The target is a probable redox protein of the C_GCAxxG_C_C family from Desulfoluna.

Target sequence: MEHLTTGTETIKGENMTTTTRVTVAMDLLQAGYSCSEALVLAYADDLQLDSSLALKLASGFAGGMGDRYGTCGVMTAACLVIGLVAGPDEISNPASRNRVRGLVAAFREGFAADHGALACGDLNGGFDPASQEGKVAIRAGGRVQRLVARAVQRLDALLDRP

Starting minibinder: SEEERRRRVEELLSALREKRRRLREARAGSSPESARAAAEALEELSELVLDALDFPDEDQDYILPEIF

A model of the two together, with the target as the first chain:
């Protein structure tokens, strides 16, 4: 079985299945990581991305970009994952840039179809992500878990991962 | 029926709670045996998570928060 070699390499034998990746992401959410952090971290080992770097990159998207009802951190973290898998290694790579944009558009369409919205405020059940009470309610309600689980399923299907 | 679906959900939750408990116990250890037990428990839990993902969305909202 040949490994795939593009601008981003995946080392054979280190790929998680979709189900295991969902489980890892759920474990990370339970440990207190945000939705954006859990999603990127769930891919970090497969992508040979340092976990500290993954955490730093994902952290700014938490709570709809700083608890302000912006674009869902799952959506933005999925963009990071797509870029890590299919993104350009060089500045002048229009084919890779066009592929990434197409993959993001397809993921965004599926995300909207699954959940009916793109913004954190529309997806969190009406709770305030900037308040402590709201953060507790959002995490207790299962919506974050489903958002992350569905995103992993869509990303893996979209990126031809097992 | 709705009653049958609810029974299936409760059976899944019972299994998930058992596997979650085993994972937590294995992680409390620091030996190679504990690490192997944690990996096995995570794999078993992952199989049950796959089952949960096949339920309708409202059931998933009920099940997924309980996995860990």

All structures and outcomes here are computational predictions, and none has been tested by experiment.

The first candidate makes two changes in binder helix 3, E58H and L64V. E58 has no steady contact with the target, while L64 rests against target Q145 and R146. Swapping in the pair is predicted to leave the binder a weaker binder of the target, so the starting sequence remains the working design. The variant cannot be placed reliably. Valine is shorter than leucine and less suited to a helix, which may matter, but its effect cannot be separated from that of E58H.

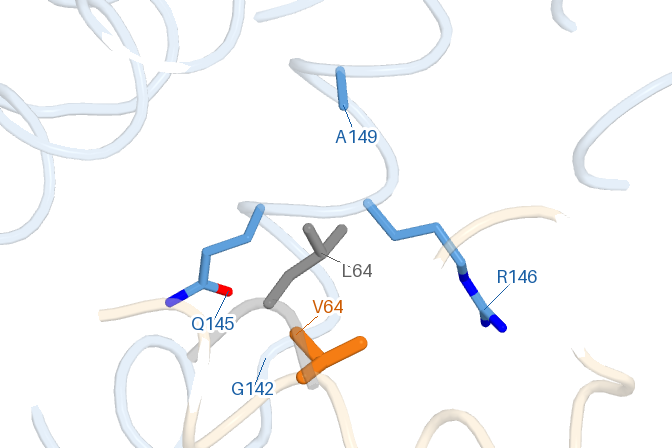
L64V near target G142, Q145, R146 and A149, with the old side chain in gray, the new one in orange and target residues in blue. The close-ups each come from a single predicted structure, whose polar contacts are dashed; only those that persist from model to model count as bonds in the text.

The next candidate is F68T, at the binder's C-terminus, where phenylalanine lies across target T23, M26, D27 and Q30. When F68T is introduced into the working design, predicted binding is essentially unchanged, and the change is not kept. Threonine only grazes target Q30 and Q145. The contacts do not explain why losing the ring costs so little here.

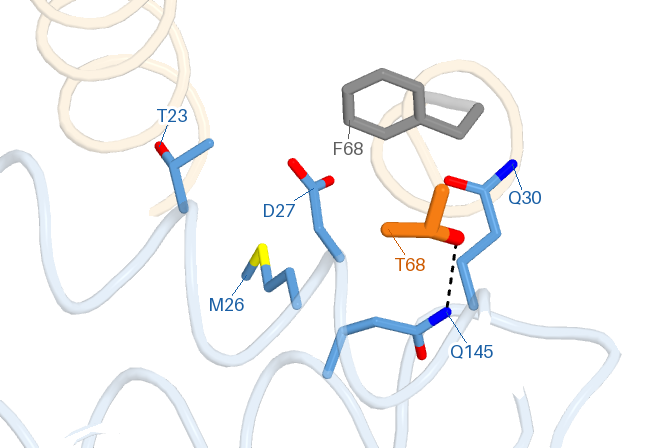
F68T with target T23, M26, D27, Q30 and Q145.

L53Q changes a leucine in binder helix 2 that lightly brushes target V22, A149 and Q153. With L53Q, the binder is predicted to hold the target less firmly, and L53 stays. No dependable binding position emerges. Even a light contact may help cover the nonpolar V22 and A149, a job for which a polar amide is poorly suited.

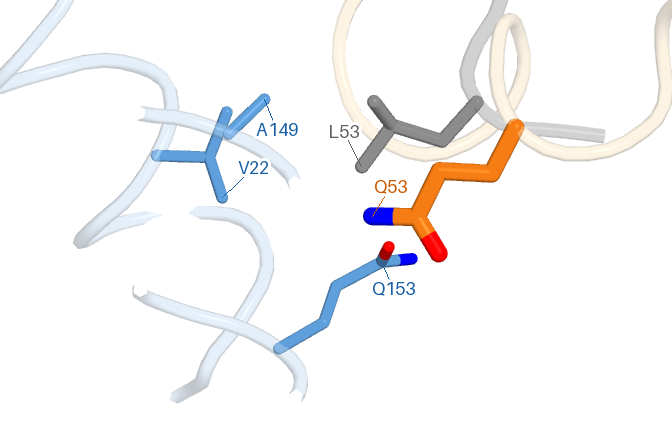
L53Q, overlaid on the earlier pose, with target V22, A149 and Q153.

R27L and A35R come together. R27, in binder helix 1, forms a salt bridge with target D27, and A35, in helix 2, has no consistent target contact. The variant's predicted grip on the target is tighter than before, and it becomes the working design. The binder shifts, with L27 skimming target L4, G7, T10 and I11, and R35 resting on target T10. Binder L23 gains target L4, binder L42 and S46 gain target T20, and binder L64 loses target R146. New contact with the target's N-terminal stretch may outweigh the lost salt bridge, though neither change can be credited alone.

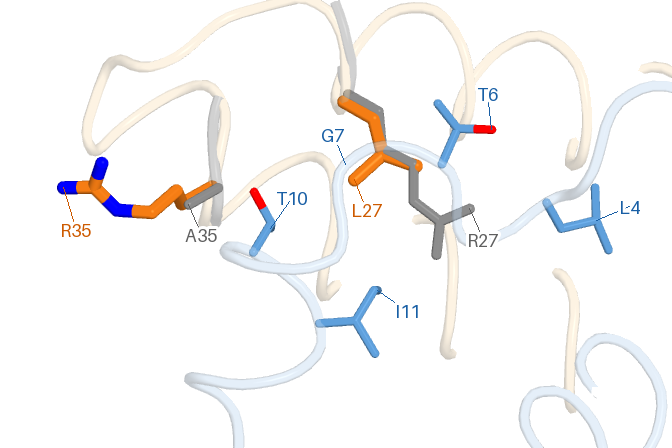
R27L and A35R, with the old binder overlaid on the new pose, beside target L4, T6, G7, T10 and I11.

L42H alters a helix 2 leucine that nestles against target I11, T20 and T23. Engineered into the working design, it is predicted to loosen binding greatly, and it is dropped. The binder has no well-defined place on the target. The isoleucine and the threonine methyl groups offer a nonpolar seat, which probably suits leucine better than a flat, polar imidazole.

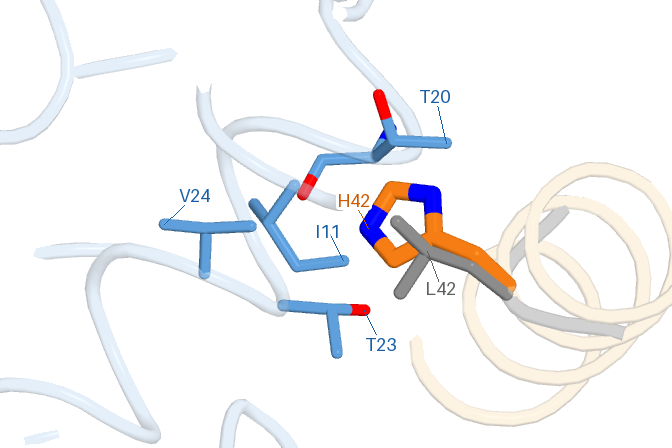
L42H, overlaid on the earlier pose, with target I11, T20, T23 and V24.

L45N lies one turn further along binder helix 2, where leucine makes only slight contact with target L4 and T23. Swapping in L45N is expected to leave a much weaker binder, so the working design stands. The modelled placement becomes unreliable. Such slight contacts hardly explain the size of the loss. L45 may also support the binder's own fold, and asparagine is both polar and a poor helix former.

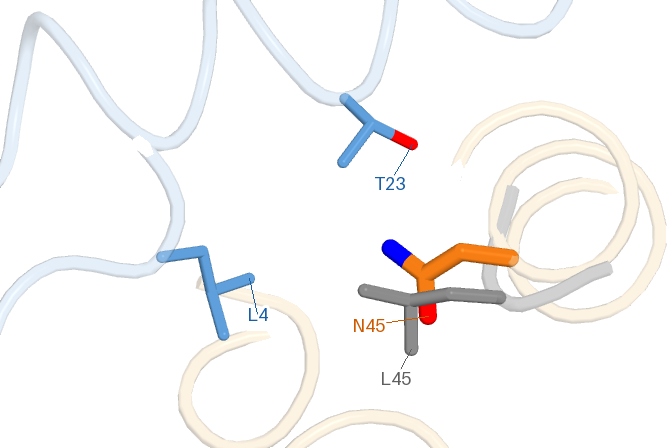
L45N, overlaid on the earlier pose, with target L4 and T23.

Another candidate combines E43F and D61S. Binder E43, in helix 2, leans on target T20. Binder D61, in helix 3, sits against target G141, hydrogen-bonds to the backbone of G142 and forms a salt bridge with R146. When both changes are introduced, predicted binding is sharply weakened, and neither is kept. The complex has no trustworthy arrangement. Serine cannot replace the charge pairing with R146, a plausible cause, although the bulky F43 could also contribute.

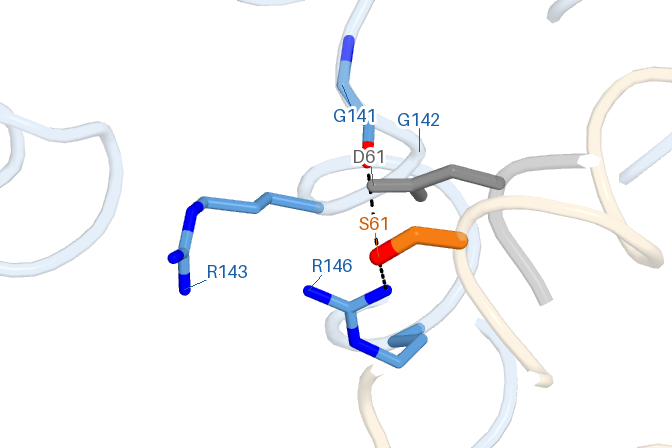
D61S with target G141, G142, R143 and R146.

F68N returns to the binder's terminal ring, which still covers target T23, M26, D27 and Q30. With F68N, the binder is modelled as holding the target less firmly, and F68 is retained. Where the variant sits is uncertain. A small amide probably covers M26 poorly. Size alone is an incomplete explanation, since threonine is tolerated in the starting design, but threonine does have a methyl group and the surrounding pose has since moved.

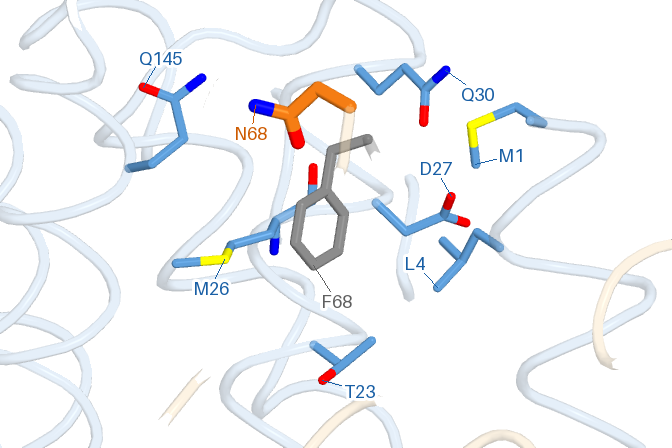
F68N with nearby target residues, including T23, M26, D27 and Q30.

L42Q puts glutamine in place of the binder leucine seated on target I11, T20 and T23. The L42Q variant's computed grip is far looser than before, and it is set aside. It finds no clear binding mode. Glutamine is flexible and close to leucine in size, so together with L42H this points to polarity as the likely problem.

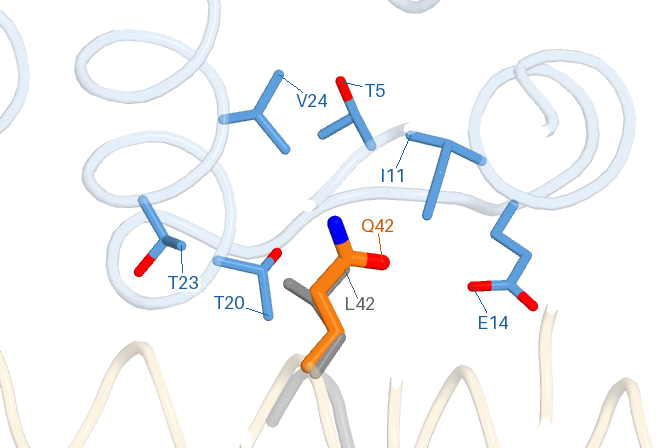
L42Q, overlaid on the earlier pose, with target residues including I11, T20, T23 and V24.

L64R changes the helix 3 leucine, which in the working design lies against target M26. Engineered into that design, it is predicted to loosen binding severely, so L64 stays. The binder's position is unresolved. Arginine takes away a compact nonpolar partner for M26 and brings positive charge near target R143 and R146, and either could be unfavorable.

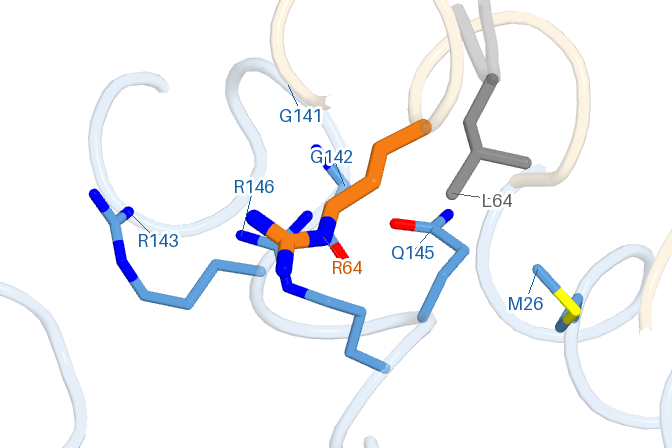
L64R, overlaid on the earlier pose, with target residues including M26, R143, Q145 and R146.

V49E is paired with D57E. Binder V49, in helix 2, contacts target M26, while binder D57, in helix 3, lies against target R146 and forms a salt bridge with it. Swapping in both is predicted to leave a far weaker binder, and the pair is discarded. No reliable complex results. D57E keeps its charge, so placing a carboxylate beside methionine at position 49 is the likelier culprit, but the longer side chain at 57 is not tested separately.

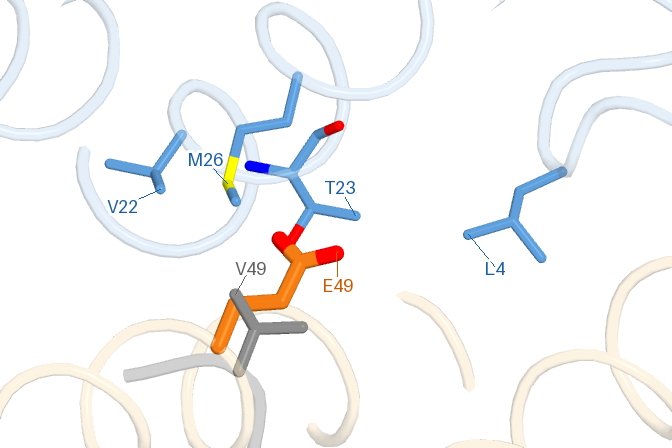
V49E, overlaid on the earlier pose, with target L4, V22, T23 and M26.

The next candidate carries L50H and D61K. Binder L50, in helix 2, rests on target T19, and binder D61 engages target G141, the G142 backbone and R146. When the two changes are introduced, computed binding is greatly weakened, and the working design is unchanged. The variant cannot be positioned with any certainty. Lysine probably turns attraction to R146 into repulsion. This fits the D61S result, although both candidates carry a second change.

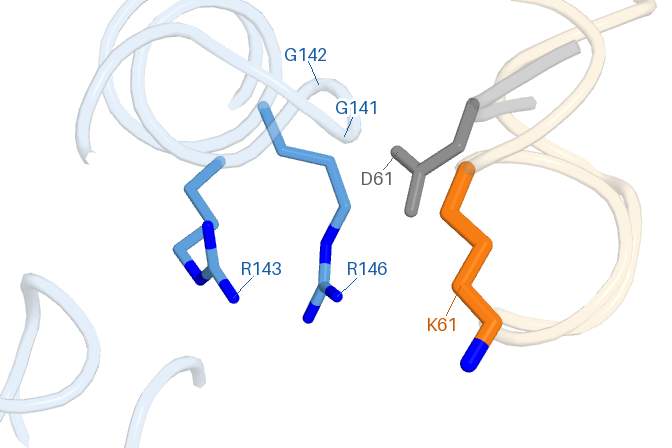
D61K with target G141, G142, R143 and R146.

P65G replaces a proline in binder helix 3 that presses against target G141. With P65G, the binder is predicted to hold the target much more firmly, and this becomes the working design. Glycine just brushes target R139, A140, G142 and Q145, and the binder resettles. Binder R24 gains a salt bridge with target D27, while binder L42 and L45 pick up target T8 and T23, respectively. Binder L23, V49 and L50 lose their close contact with target L4, M26 and T19, in that order. Removing the rigid ring may let the end of the binder adapt to the target and the helices seat better.

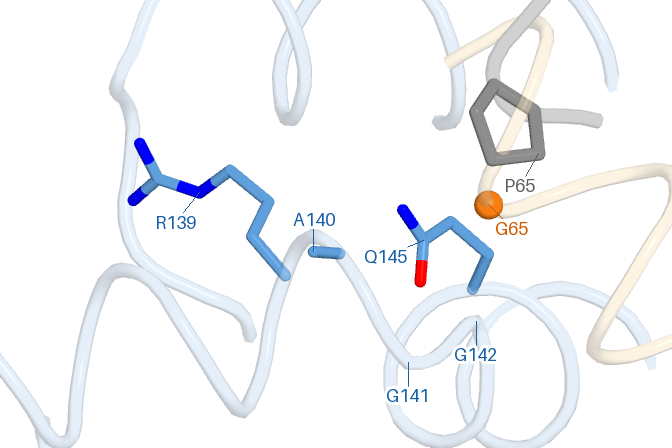
P65G with target R139, A140, G141, G142 and Q145.

F68Q changes the binder's terminal phenylalanine, which now rests on target M26. The F68Q variant's predicted grip is far looser than before, and it is not adopted. Glutamine hydrogen-bonds to target Q145 and to the backbone of R139 and G141. Binder S46 and L50 gain contacts with target T19, and L50 with target Q153, but the salt bridge from binder R24 to target D27 and the contact of binder L42 with target T8 disappear. The new hydrogen bonds, which must compete with water, apparently do not repay these losses and the uncovering of M26.

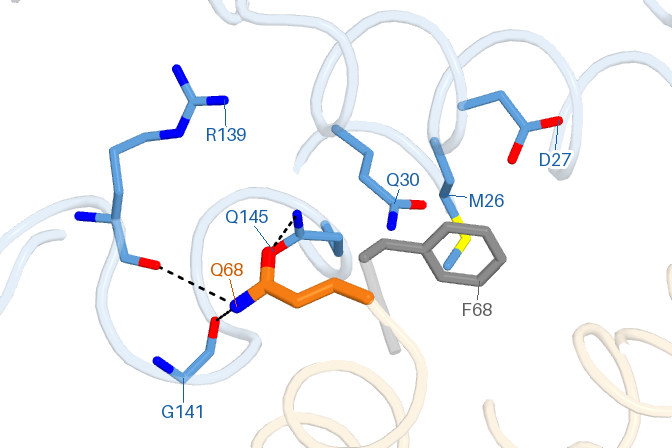
F68Q with target M26, D27, Q30, R139, G141 and Q145.

L50E alters a helix 2 leucine that by now only grazes target T19. Engineered into the working design, it is predicted to tighten binding and is carried forward. Glutamate both lies against T19 and hydrogen-bonds to it. The likely benefit is that a polar partner for the threonine is gained where leucine was contributing little.

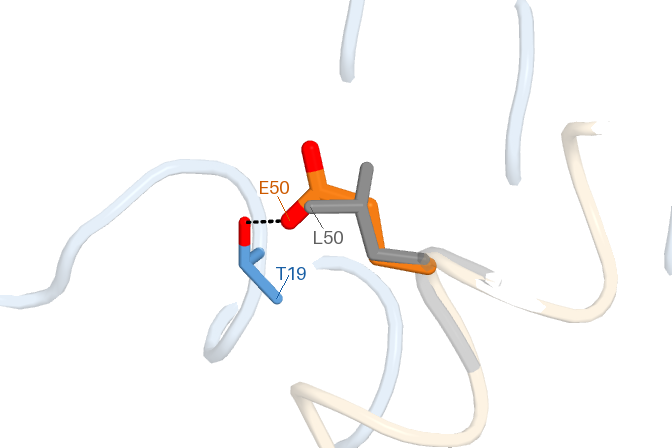
L50E with target T19.

L23Y changes a leucine in binder helix 1 that sits loosely beside target T8 and I11. Swapping in L23Y is expected to leave an equally good binder, and L23 is kept. Tyrosine reaches target D27, binder L42 gains target V24, and binder F68 adds contacts with target D27 and Q145. Meanwhile binder L27, L42 and E50 give up close contact with target G7, T8 and T19, respectively. The gains and losses seem to cancel.

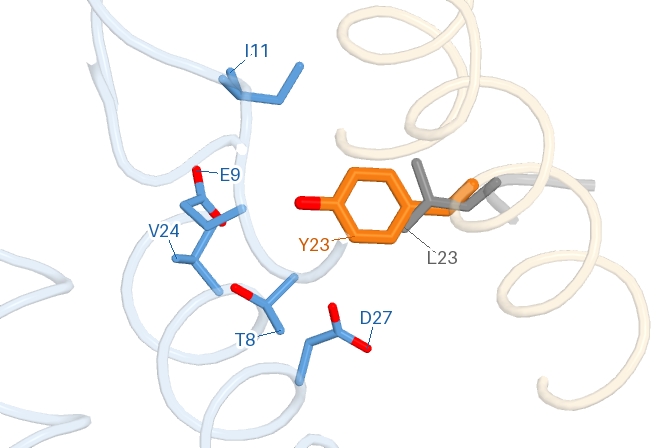
L23Y with target T8, E9, I11, V24 and D27.

F68Q is now tried with E50 in place. Here binder F68 lies on target M26, and its backbone hydrogen-bonds to target R139. When F68Q is introduced, predicted binding is heavily weakened, so F68 remains. This time glutamine merely skims target Q30. Binder L23, R35 and V49 gain target L4, T10 and M26, respectively, while binder L42 again loses target T8. The repeat suggests that an amide cannot stand in for the ring.

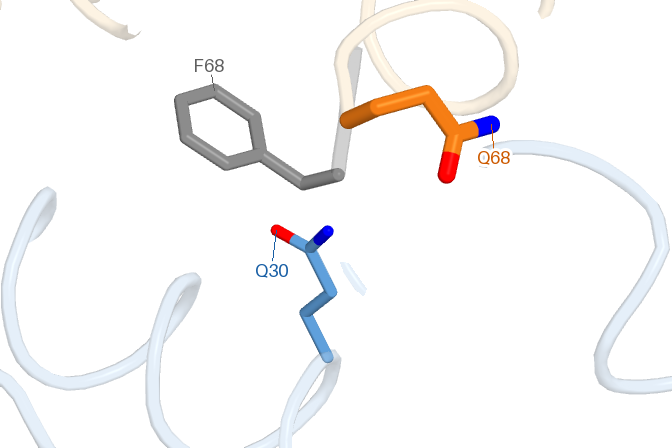
F68Q, with the old binder overlaid on the new pose, beside target Q30.

Another candidate joins L64F with F68Q. Binder L64 rests against target Q145 and R146, and binder F68 contacts target M26 and R139. With both changes, the binder is predicted to hold the target far less firmly, and neither is kept. F64 spreads over target M26, G142, Q145 and R146, while Q68 hydrogen-bonds to target Q145 and the A140 and G141 backbone. The backbone of binder L53 gains a hydrogen bond to target R150, but binder L42 loses target T8. F68Q alone costs heavily, and a ring reaching M26 from position 64 does not appear to compensate.

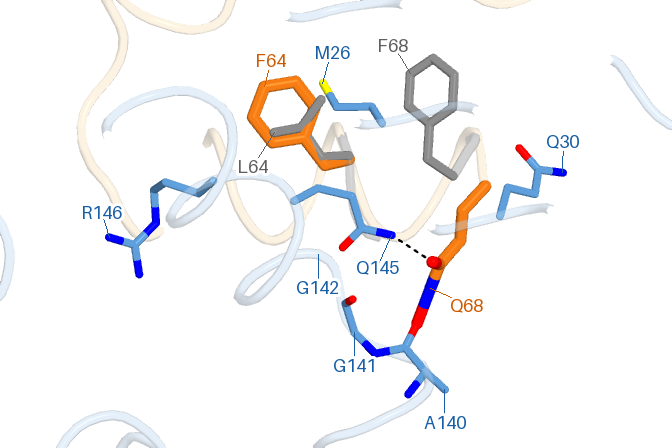
L64F and F68Q with target residues including M26, A140, G141, Q145 and R146.

R20M is combined with L64F. Binder R20, in helix 1, lies along target Q30, and binder L64 against target Q145 and R146. The variant's modelled grip is looser than before, and the working design stands. M20 makes only glancing contact with target D27 and Q30, while F64 adds target M26 to leucine's partners. Binder A38 gains target I11, and binder F68 gains target D27. Methionine may suit its polar neighbors less well than arginine, or F64 may crowd the site, and this pair cannot distinguish the two.

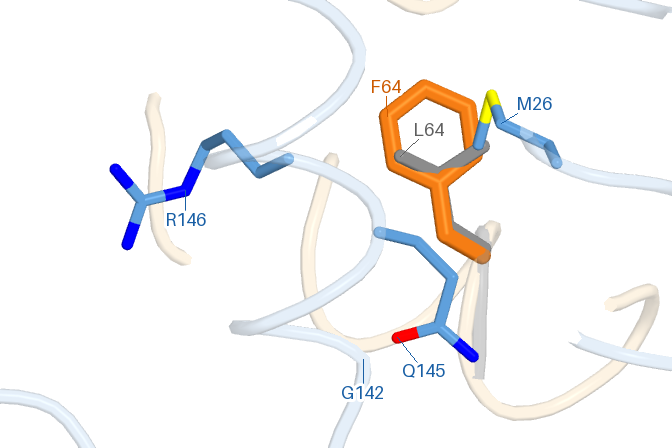
L64F with target M26, G142, Q145 and R146.

The best design overall carries R27L, A35R, L50E and P65G. It is predicted to bind much better than the starting design, and its interface is modelled with confidence.

Final sequence: SEEERRRRVEELLSALREKRRRLREALAGSSPESRRAAAEALEELSELVEDALDFPDEDQDYILGEIF

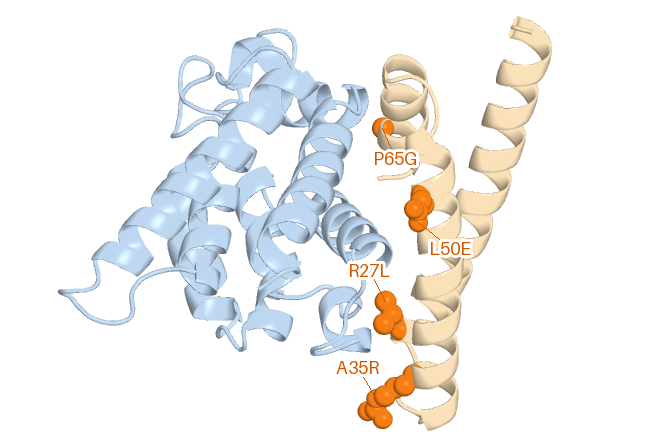
The final complex, with the target in pale blue, the binder in pale orange and side chains that differ from the start as orange spheres.

Against this target, the predictions favor a nonpolar center surrounded by well-matched polar groups. Binder L42 sits among target T8, I11, T20 and T23, with binder L45 on target T23, L53 on target A149 and L27 on target G7, T8 and I11. Polar replacements at binder positions 42, 45 and 53 are all disfavored. The predictions also prefer leucine at binder position 64, against target Q145 and R146, and phenylalanine at 68, on target M26. Arginine at 64 and amides at 68 are best avoided, even when an amide adds hydrogen bonds.

Around this center, the modelled interface pairs binder D57 and D61 with the target's arginines R143, R146 and R150. Keeping these acids and binder V49 looks prudent, though the evidence comes only from paired changes. Binder R24 and E43 form salt bridges with target D27 and K12, respectively, and binder S46 hydrogen-bonds to target T23. Single changes support two further preferences in the predictions: glutamate at binder position 50, to hydrogen-bond with target T19, and glycine in place of proline at binder position 65, beside target residues 139 to 142.